Target, a DUF4854 domain-containing protein from Lachnospiraceae: MEDFVNSDIMQQQLETQLASLEGSGIALNLTAEDNKLIYNFTIEDADLSAALAADPSTLESSLQSQASTFESVASSLKAAVEVENPVVVVRYLDNTGAEIVAQEFAG

Starting antibody Fv: VH: EVQLVESGGGLVQPGGSLRLSCAASGFTIGDYYMHWVRQAPGKGLEWVARIKVSDGSTRYADSVKGRFTISADTSKNTAYLQMNSLRAEDTAVYYCARGLRRSGVLYGDLEYWGQGTLVTVSS VL: DIQMTQSPSSLSASVGDRVTITCRASQDLGPGLDLGLAWYQQKPGKAPKLLIYWLTFLQSGVPSRFSGSGSGTDFTLTISSLQPEDFATYYCQQPNNGRLTFGQGTKVEIK

Modelled complex:
Amino acid sequence: MEDFVNSDIMQQQLETQLASLEGSGIALNLTAEDNKLIYNFTIEDADLSAALAADPSTLESSLQSQASTFESVASSLKAAVEVENPVVVVRYLDNTGAEIVAQEFAG
Amino acid sequence: EVQLVESGGGLVQPGGSLRLSCAASGFTIGDYYMHWVRQAPGKGLEWVARIKVSDGSTRYADSVKGRFTISADTSKNTAYLQMNSLRAEDTAVYYCARGLRRSGVLYGDLEYWGQGTLVTVSS
Amino acid sequence: DIQMTQSPSSLSASVGDRVTITCRASQDLGPGLDLGLAWYQQKPGKAPKLLIYWLTFLQSGVPSRFSGSGSGTDFTLTISSLQPEDFATYYCQQPNNGRLTFGQGTKVEIK
């Protein structure tokens, strides 16, 4: 999974996503762990981070609305990586890097 | 108390120029995104431009790009909109607005607004 | 760029009614960007006032009868029990690609 995350194709897709997020208050970083491709969305504002940690329902709804998108990414990973049963994990992190919510998506 | 006071509006002929000022008080503009939003008579809101005051980076609406320049002077705590090559469709009330408190994170969510200054572009 | 389309353009309602205003993006905003939508109230002759930021968070001093929701392309402002002071035009606003886009507005008239 790490080699796929660091591939030219994935880094180009990441650049496009980062450009669209510029100045939105959300940063994106991709990581890999075993069979997981991990989207790390960091909420950079401390006040919003505290509010969302106290009530994460908005972030949970956002994850659910994007389920088909991330399930499609997970399905595509089966052809792109050698690991068994690849999955996508999407995390929202607070401004210190602590996890607020996370959800796993399978193809 | 946060206040934004726009000035410099008026009547100008097509092809003319104006400079709008937004004097800020109750906060330091250097920590924020500052914006200009306009509203033509009887029309909706149109975002015009913004500046991240800390690093000077700017963005413009396509309708004004190349003709308008947003700037800021932290020593005067004032943002500006230089408007060149004015057209009849630029006729509007121009509002100055401030984004949420932390300029390095959020550029939207226009928390404070001035009362606006009218620009009329007419022959 | 993203276009934001509000519906309805105008409505007339009685005090106490539940009012719903929708805002639709021309394309899916994607993860992260769908969180940045704001709602503004503007009364005649006044500057706009921020009501809701980040979909659901009420700005300080905004009554709890206002609420926001939505995801993807479809977003909603709800006024649970319309009051006489809620006569205004309402705008959604979305940050995108370092720029801001407003919806065209929804005028709410009270009988």

H: and L: mark the binder's heavy and light chains, each numbered sequentially; unprefixed residues are the target's. The light chain covers a largely hydrophobic patch of helix and strand, including L21, I26, F41, I43, L48, L52 and F70. The heavy chain meets the E22–G25 loop and nearby E44. All structures are predicted, and the binding outcomes come from scoring their interfaces, not from measurement.

## Design 1: L:N97F

L:N97, in CDR-L3, only grazes A19 and S20. With phenylalanine there, the design ranks about the same. The ring settles against S20, apparently too little gain to matter, and the start remains the running best.

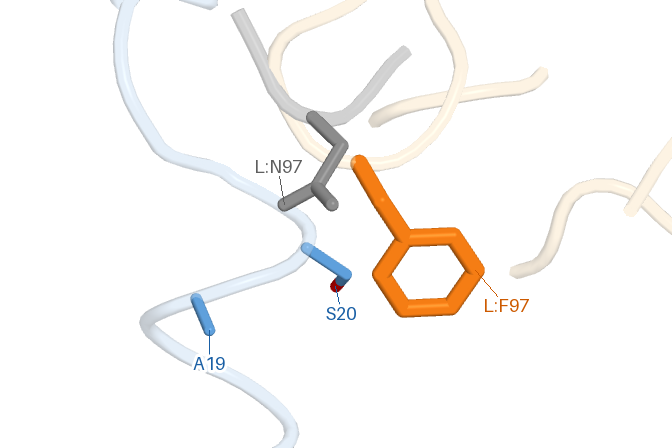
L:N97F beside A19 and S20, with the old side chain gray, the new one orange and target residues blue. Each close-up shows one of several predicted models, with close polar atoms joined by dashes; the text follows the consensus of the predictions, so the two can differ.

## Design 2: L:D28L

L:D28, in CDR-L1, makes slight contact with Q66. Leucine is far superior by the score, and this becomes the running best. It packs against Q66, while the backbones of L:L29 and L:G32 gain hydrogen bonds to Q66 and Y92, although L:T56 loses its bond to T58. An uncharged side chain is cheaper to bury than aspartate, which probably lets the loop sit closer.

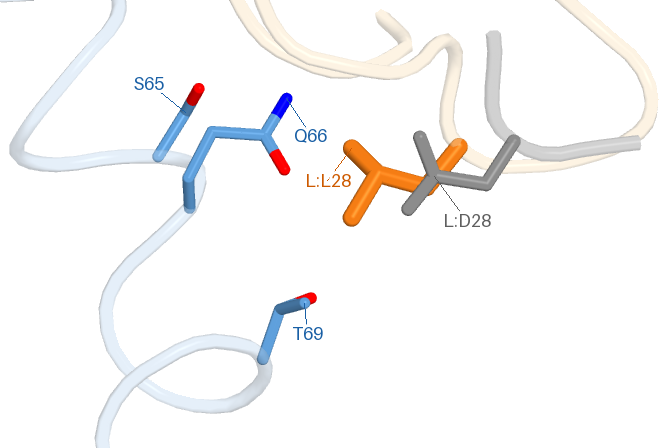
L:D28L with S65, Q66 and T69.

## Design 3: L:L55F

L:L55, in CDR-L2, just brushes T58. Computed binding goes down sharply with phenylalanine. The ring does pack on T58, but L:L28 comes off Q66 and the CDR-H3 hydrogen bonds rearrange. The extra bulk may push the binder out of position.

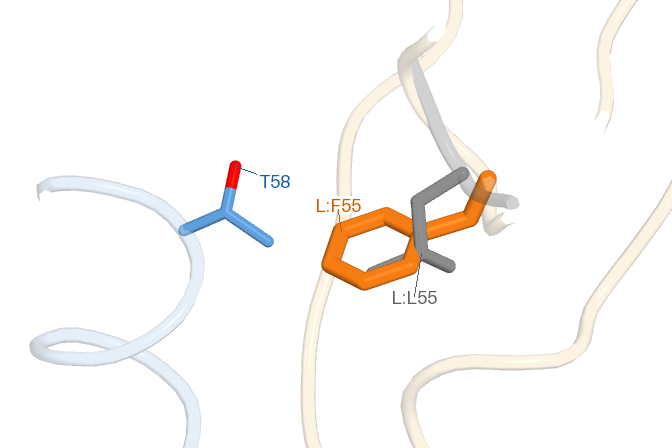
L:L55F next to T58.

## Design 4: H:S103A

H:S103, in CDR-H3, hydrogen-bonds to D45 through its backbone. The alanine design ranks worse, and the residue has no lasting contact with the target. Alanine has the same backbone groups, so the effect is presumably indirect: a polar side chain may help position the loop beside this acidic stretch.

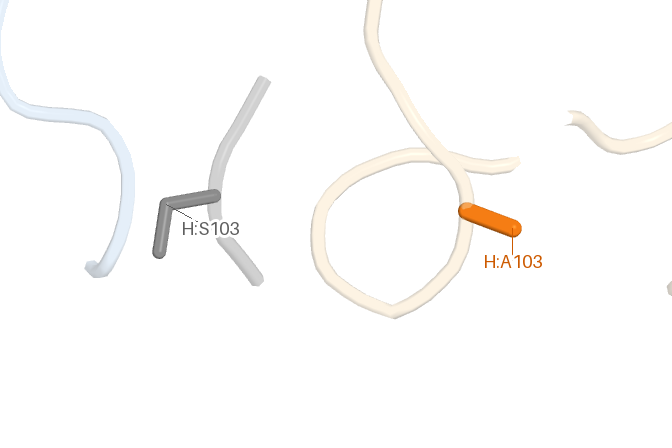
H:S103A, with the old binder laid onto the new pose and no target residue near enough to draw.

## Design 5: H:L106S

In the running best, H:L106 of CDR-H3 hardly reaches G23. Serine leaves computed binding essentially level and is not kept. It only skims G23 and S24, while H:S103 and H:G104 lose backbone hydrogen bonds and H:V105 and H:Y107 gain others. The loop seems able to trade contacts without needing this leucine.

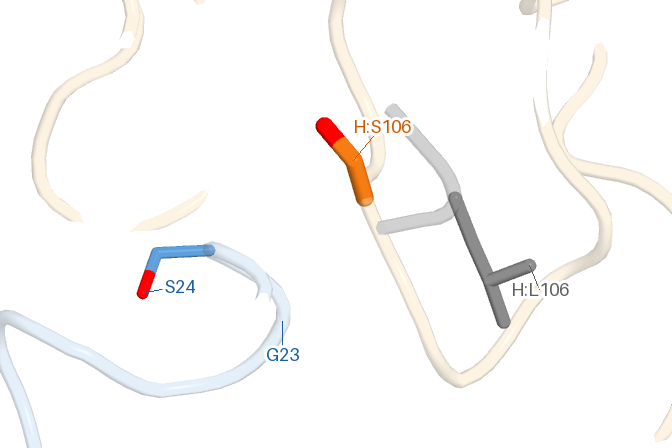
H:L106S near G23 and S24.

## Design 6: L:G30P

L:G30, in CDR-L1, lightly touches Q66. The proline design is inferior by the score. Its contacts with S20 and Q66 are marginal and do little to explain the drop. Proline directly before L:P31 may restrict a backbone that needs glycine's freedom.

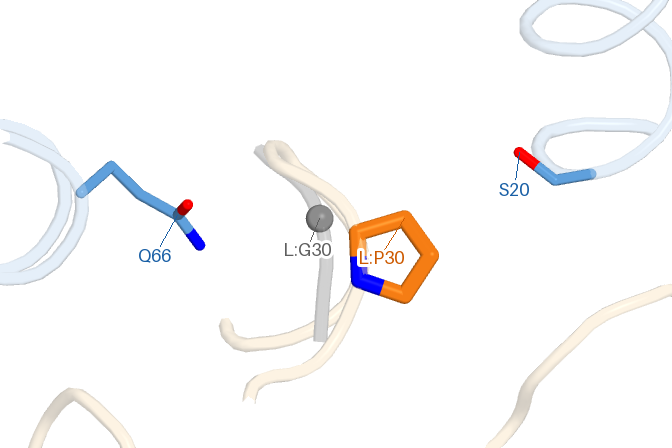
L:G30P with S20 and Q66.

## Design 7: L:P31M

L:P31 nestles against F41, Q66 and F70. With methionine, the design is expected to be a much weaker binder. The longer side chain keeps those partners and also reaches L63 and Y92, but L:G32 loses its hydrogen bond to Y92. Proline's compact, rigid ring likely shapes CDR-L1 in a way that extra contacts cannot replace.

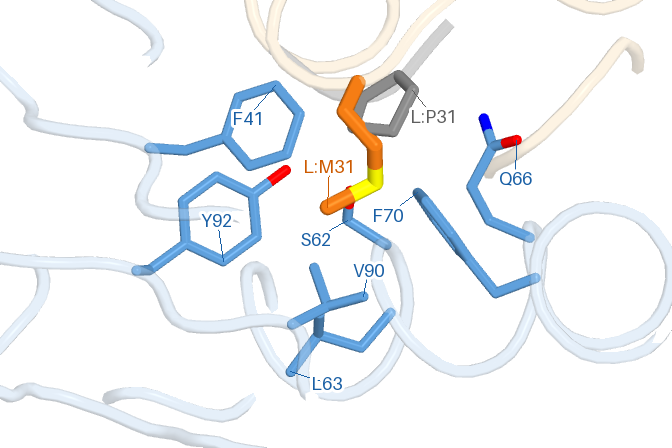
L:P31M among F41, S62, L63, Q66, F70, V90 and Y92.

## Design 8: L:N97F

This change returns, now on top of L:D28L, with L:N97 still only grazing A19 and S20. The design ranks far better and becomes the running best. L:F97 lies along the helix at T16, A19 and S20 and forms a backbone hydrogen bond with S20. Across the interface, the H:S103 side chain now bonds to D45 and D47. Since L:D28L is the only difference from design 1, it probably sets up a pose in which the ring can seat fully.

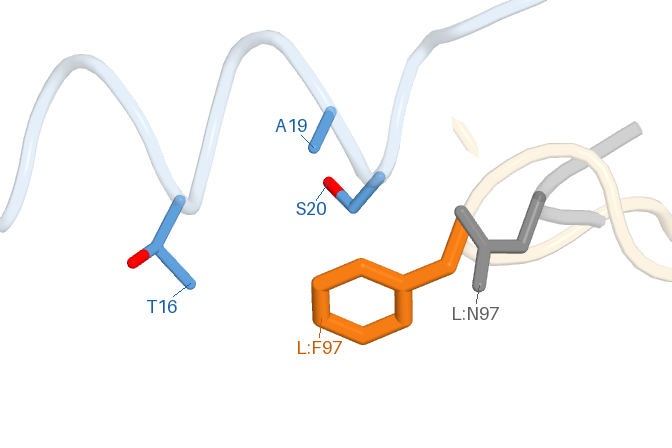
L:N97F with T16, A19 and S20.

## Design 9: L:L33S

L:L33, in CDR-L1, rests on S20 and L21. Computed binding goes down with serine. A hydrogen bond to S20 replaces the packing, and H:S103 loses its bonds to D45 and D47. The cost may come from placing a hydroxyl beside hydrophobic L21, or from the shift in CDR-H3.

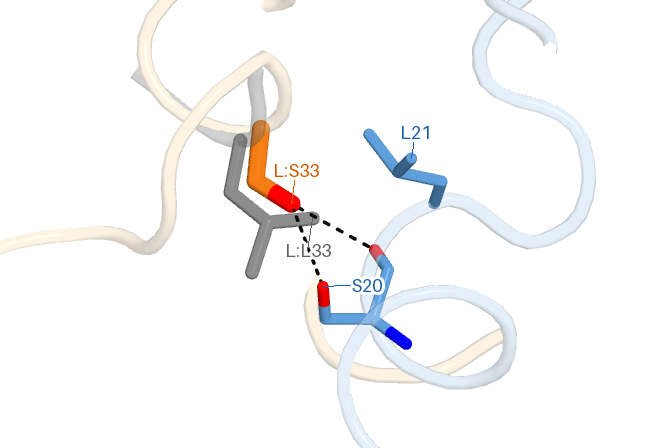
L:L33S beside S20 and L21.

## Design 10: H:Y107G

H:Y107, in CDR-H3, lies across S24, G25 and D45 and hydrogen-bonds to D45. The glycine design ranks far worse. Its only contact is a backbone hydrogen bond with G23, and neighboring H:S103 and H:V105 lose contacts with the acidic stretch. A new salt bridge from H:R101 to D45 does not compensate, suggesting that the tyrosine braces the whole loop.

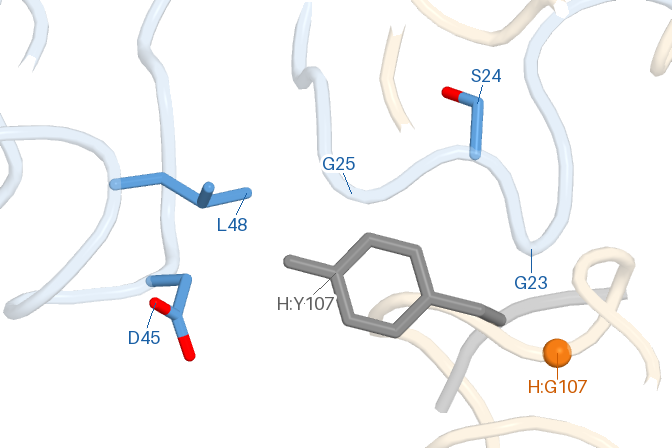
H:Y107G with G23, S24, G25, D45 and L48.

## Design 11: L:P95D

L:P95, in CDR-L3, has no consistent target contact. Aspartate there is far inferior by the score. It comes just within reach of E22 and G23, and the hydrogen bonds from H:S103 to D47 and H:Y107 to D45 disappear. Repulsion from E22 and loss of proline's hold on the loop are both plausible causes.

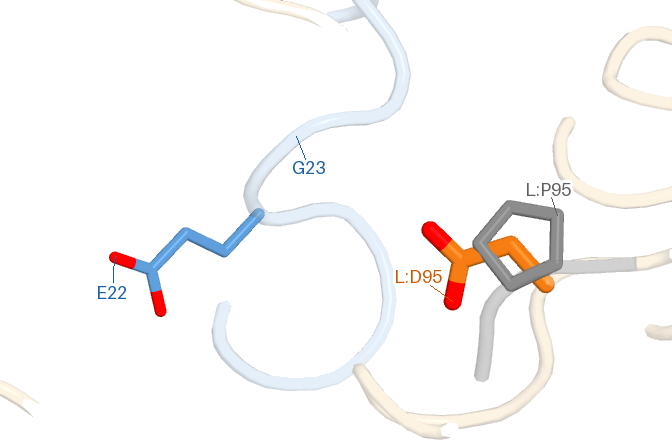
L:P95D near E22 and G23.

## Design 12: H:G108L

H:G108, in CDR-H3, makes a backbone hydrogen bond with G23. The leucine design is expected to be a stronger binder and takes over as the running best. It keeps that bond and adds packing on G23, while L:Y53 gains contact with L48. G23 has no side chain, so its exposed backbone likely offers leucine a surface to cover.

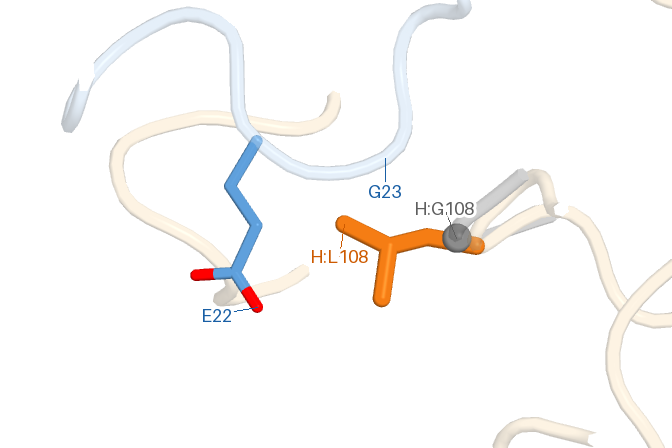
H:G108L with E22 and G23.

## Design 13: L:L33G

L:L33 still sits against S20 and L21. With glycine the score shows no clear change, and the running best stays. Glycine scarcely touches L21, so leucine's packing appears dispensable here. Serine's earlier penalty may therefore reflect its hydroxyl rather than its size, though H:G108L has been added since and could also matter.

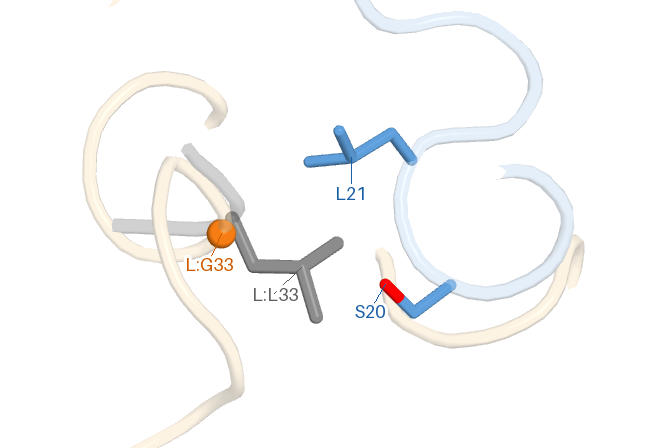
L:L33G next to S20 and L21.

## Design 14: H:Y33R

H:Y33, in CDR-H1, hydrogen-bonds to E22 and packs on G23. Arginine sends computed binding steeply down. Despite the nearby negative charge, it finds no stable target contact, and several CDR-H3 contacts are lost. E22 already pairs with H:R50 and H:R59 in the running best, so another arginine may crowd positive charges together while giving up the ring's fit.

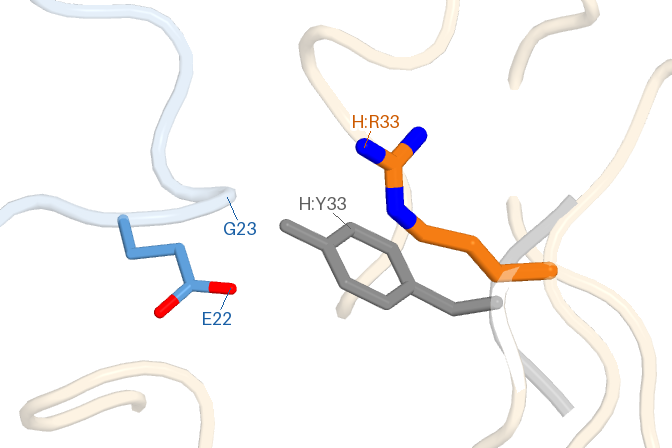
H:Y33R with E22 and G23.

## Design 15: H:S103D

H:S103 now hydrogen-bonds to D45 and D47. The aspartate design ranks about level and is not carried forward. It packs on D45 and bonds to the backbone of D47, perhaps offsetting repulsion from both acids. Together with the alanine result on an earlier background, this suggests that a small polar residue suits the position.

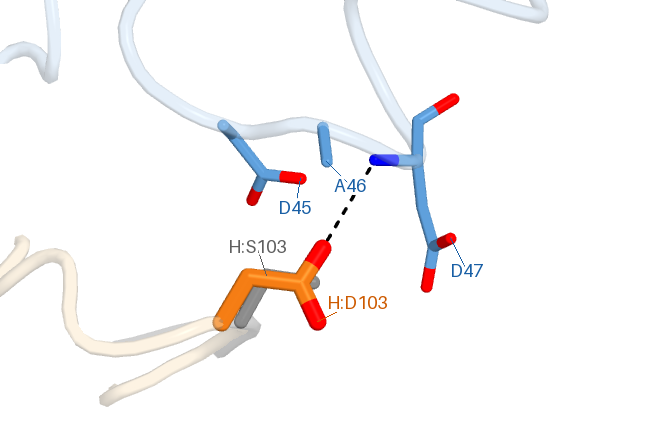
H:S103D beside D45, A46 and D47.

## Design 16: L:F97H

L:F97 covers T16, A19 and S20 and has a backbone hydrogen bond with S20. Histidine makes no real difference to computed binding, so phenylalanine stays. The smaller ring loses T16 but keeps the rest, implying that a flat ring over A19 and S20 is enough.

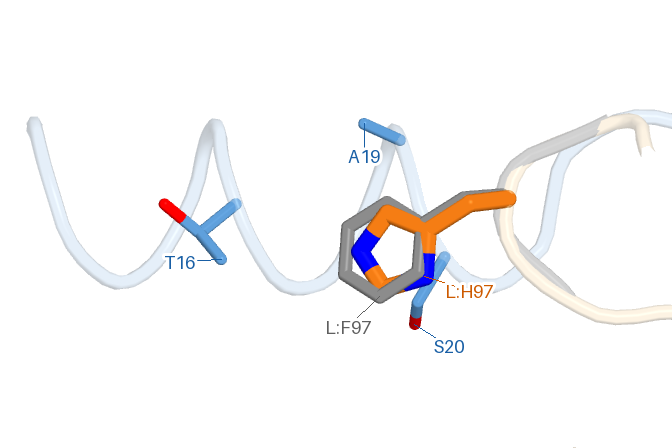
L:F97H with T16, A19 and S20.

## What this target wants

The best design overall carries L:D28L/L:N97F/H:G108L. It ranks far better than the start, and its interface is predicted with confidence.

Final sequence: VH: EVQLVESGGGLVQPGGSLRLSCAASGFTIGDYYMHWVRQAPGKGLEWVARIKVSDGSTRYADSVKGRFTISADTSKNTAYLQMNSLRAEDTAVYYCARGLRRSGVLYLDLEYWGQGTLVTVSS VL: DIQMTQSPSSLSASVGDRVTITCRASQLLGPGLDLGLAWYQQKPGKAPKLLIYWLTFLQSGVPSRFSGSGSGTDFTLTISSLQPEDFATYYCQQPNFGRLTFGQGTKVEIK

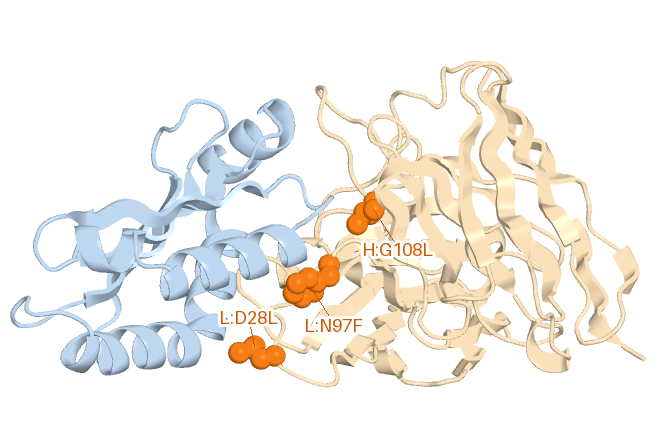
The final complex, with the target pale blue, the binder pale orange and side chains that differ from the start as orange spheres.

The predictions favor a hydrophobic light-chain face, with L:P31 against F41 and F70, and L:L35, L:W54 and L:F57 over the patch around I26, L48, L52 and L59, though those last three binder residues were never varied. Around it, they favor leucine at L:28 against Q66 and, with that in place, phenylalanine or histidine at L:97 over A19 and S20.

On the heavy chain, they favor tyrosine at H:33 and H:107, leucine at H:108 over G23, and a small polar residue at H:103 beside D45 and D47. The untested H:R50 and H:R59 supply the salt bridges to E22. H:106 tolerates serine, and L:33 tolerates glycine, although serine there ranks worse.

The models argue against extra bulk at L:55, proline at L:30, methionine for L:P31, and aspartate at L:95 or arginine at H:33 near E22. Additional contacts appear to help only when the surrounding loops keep their fit.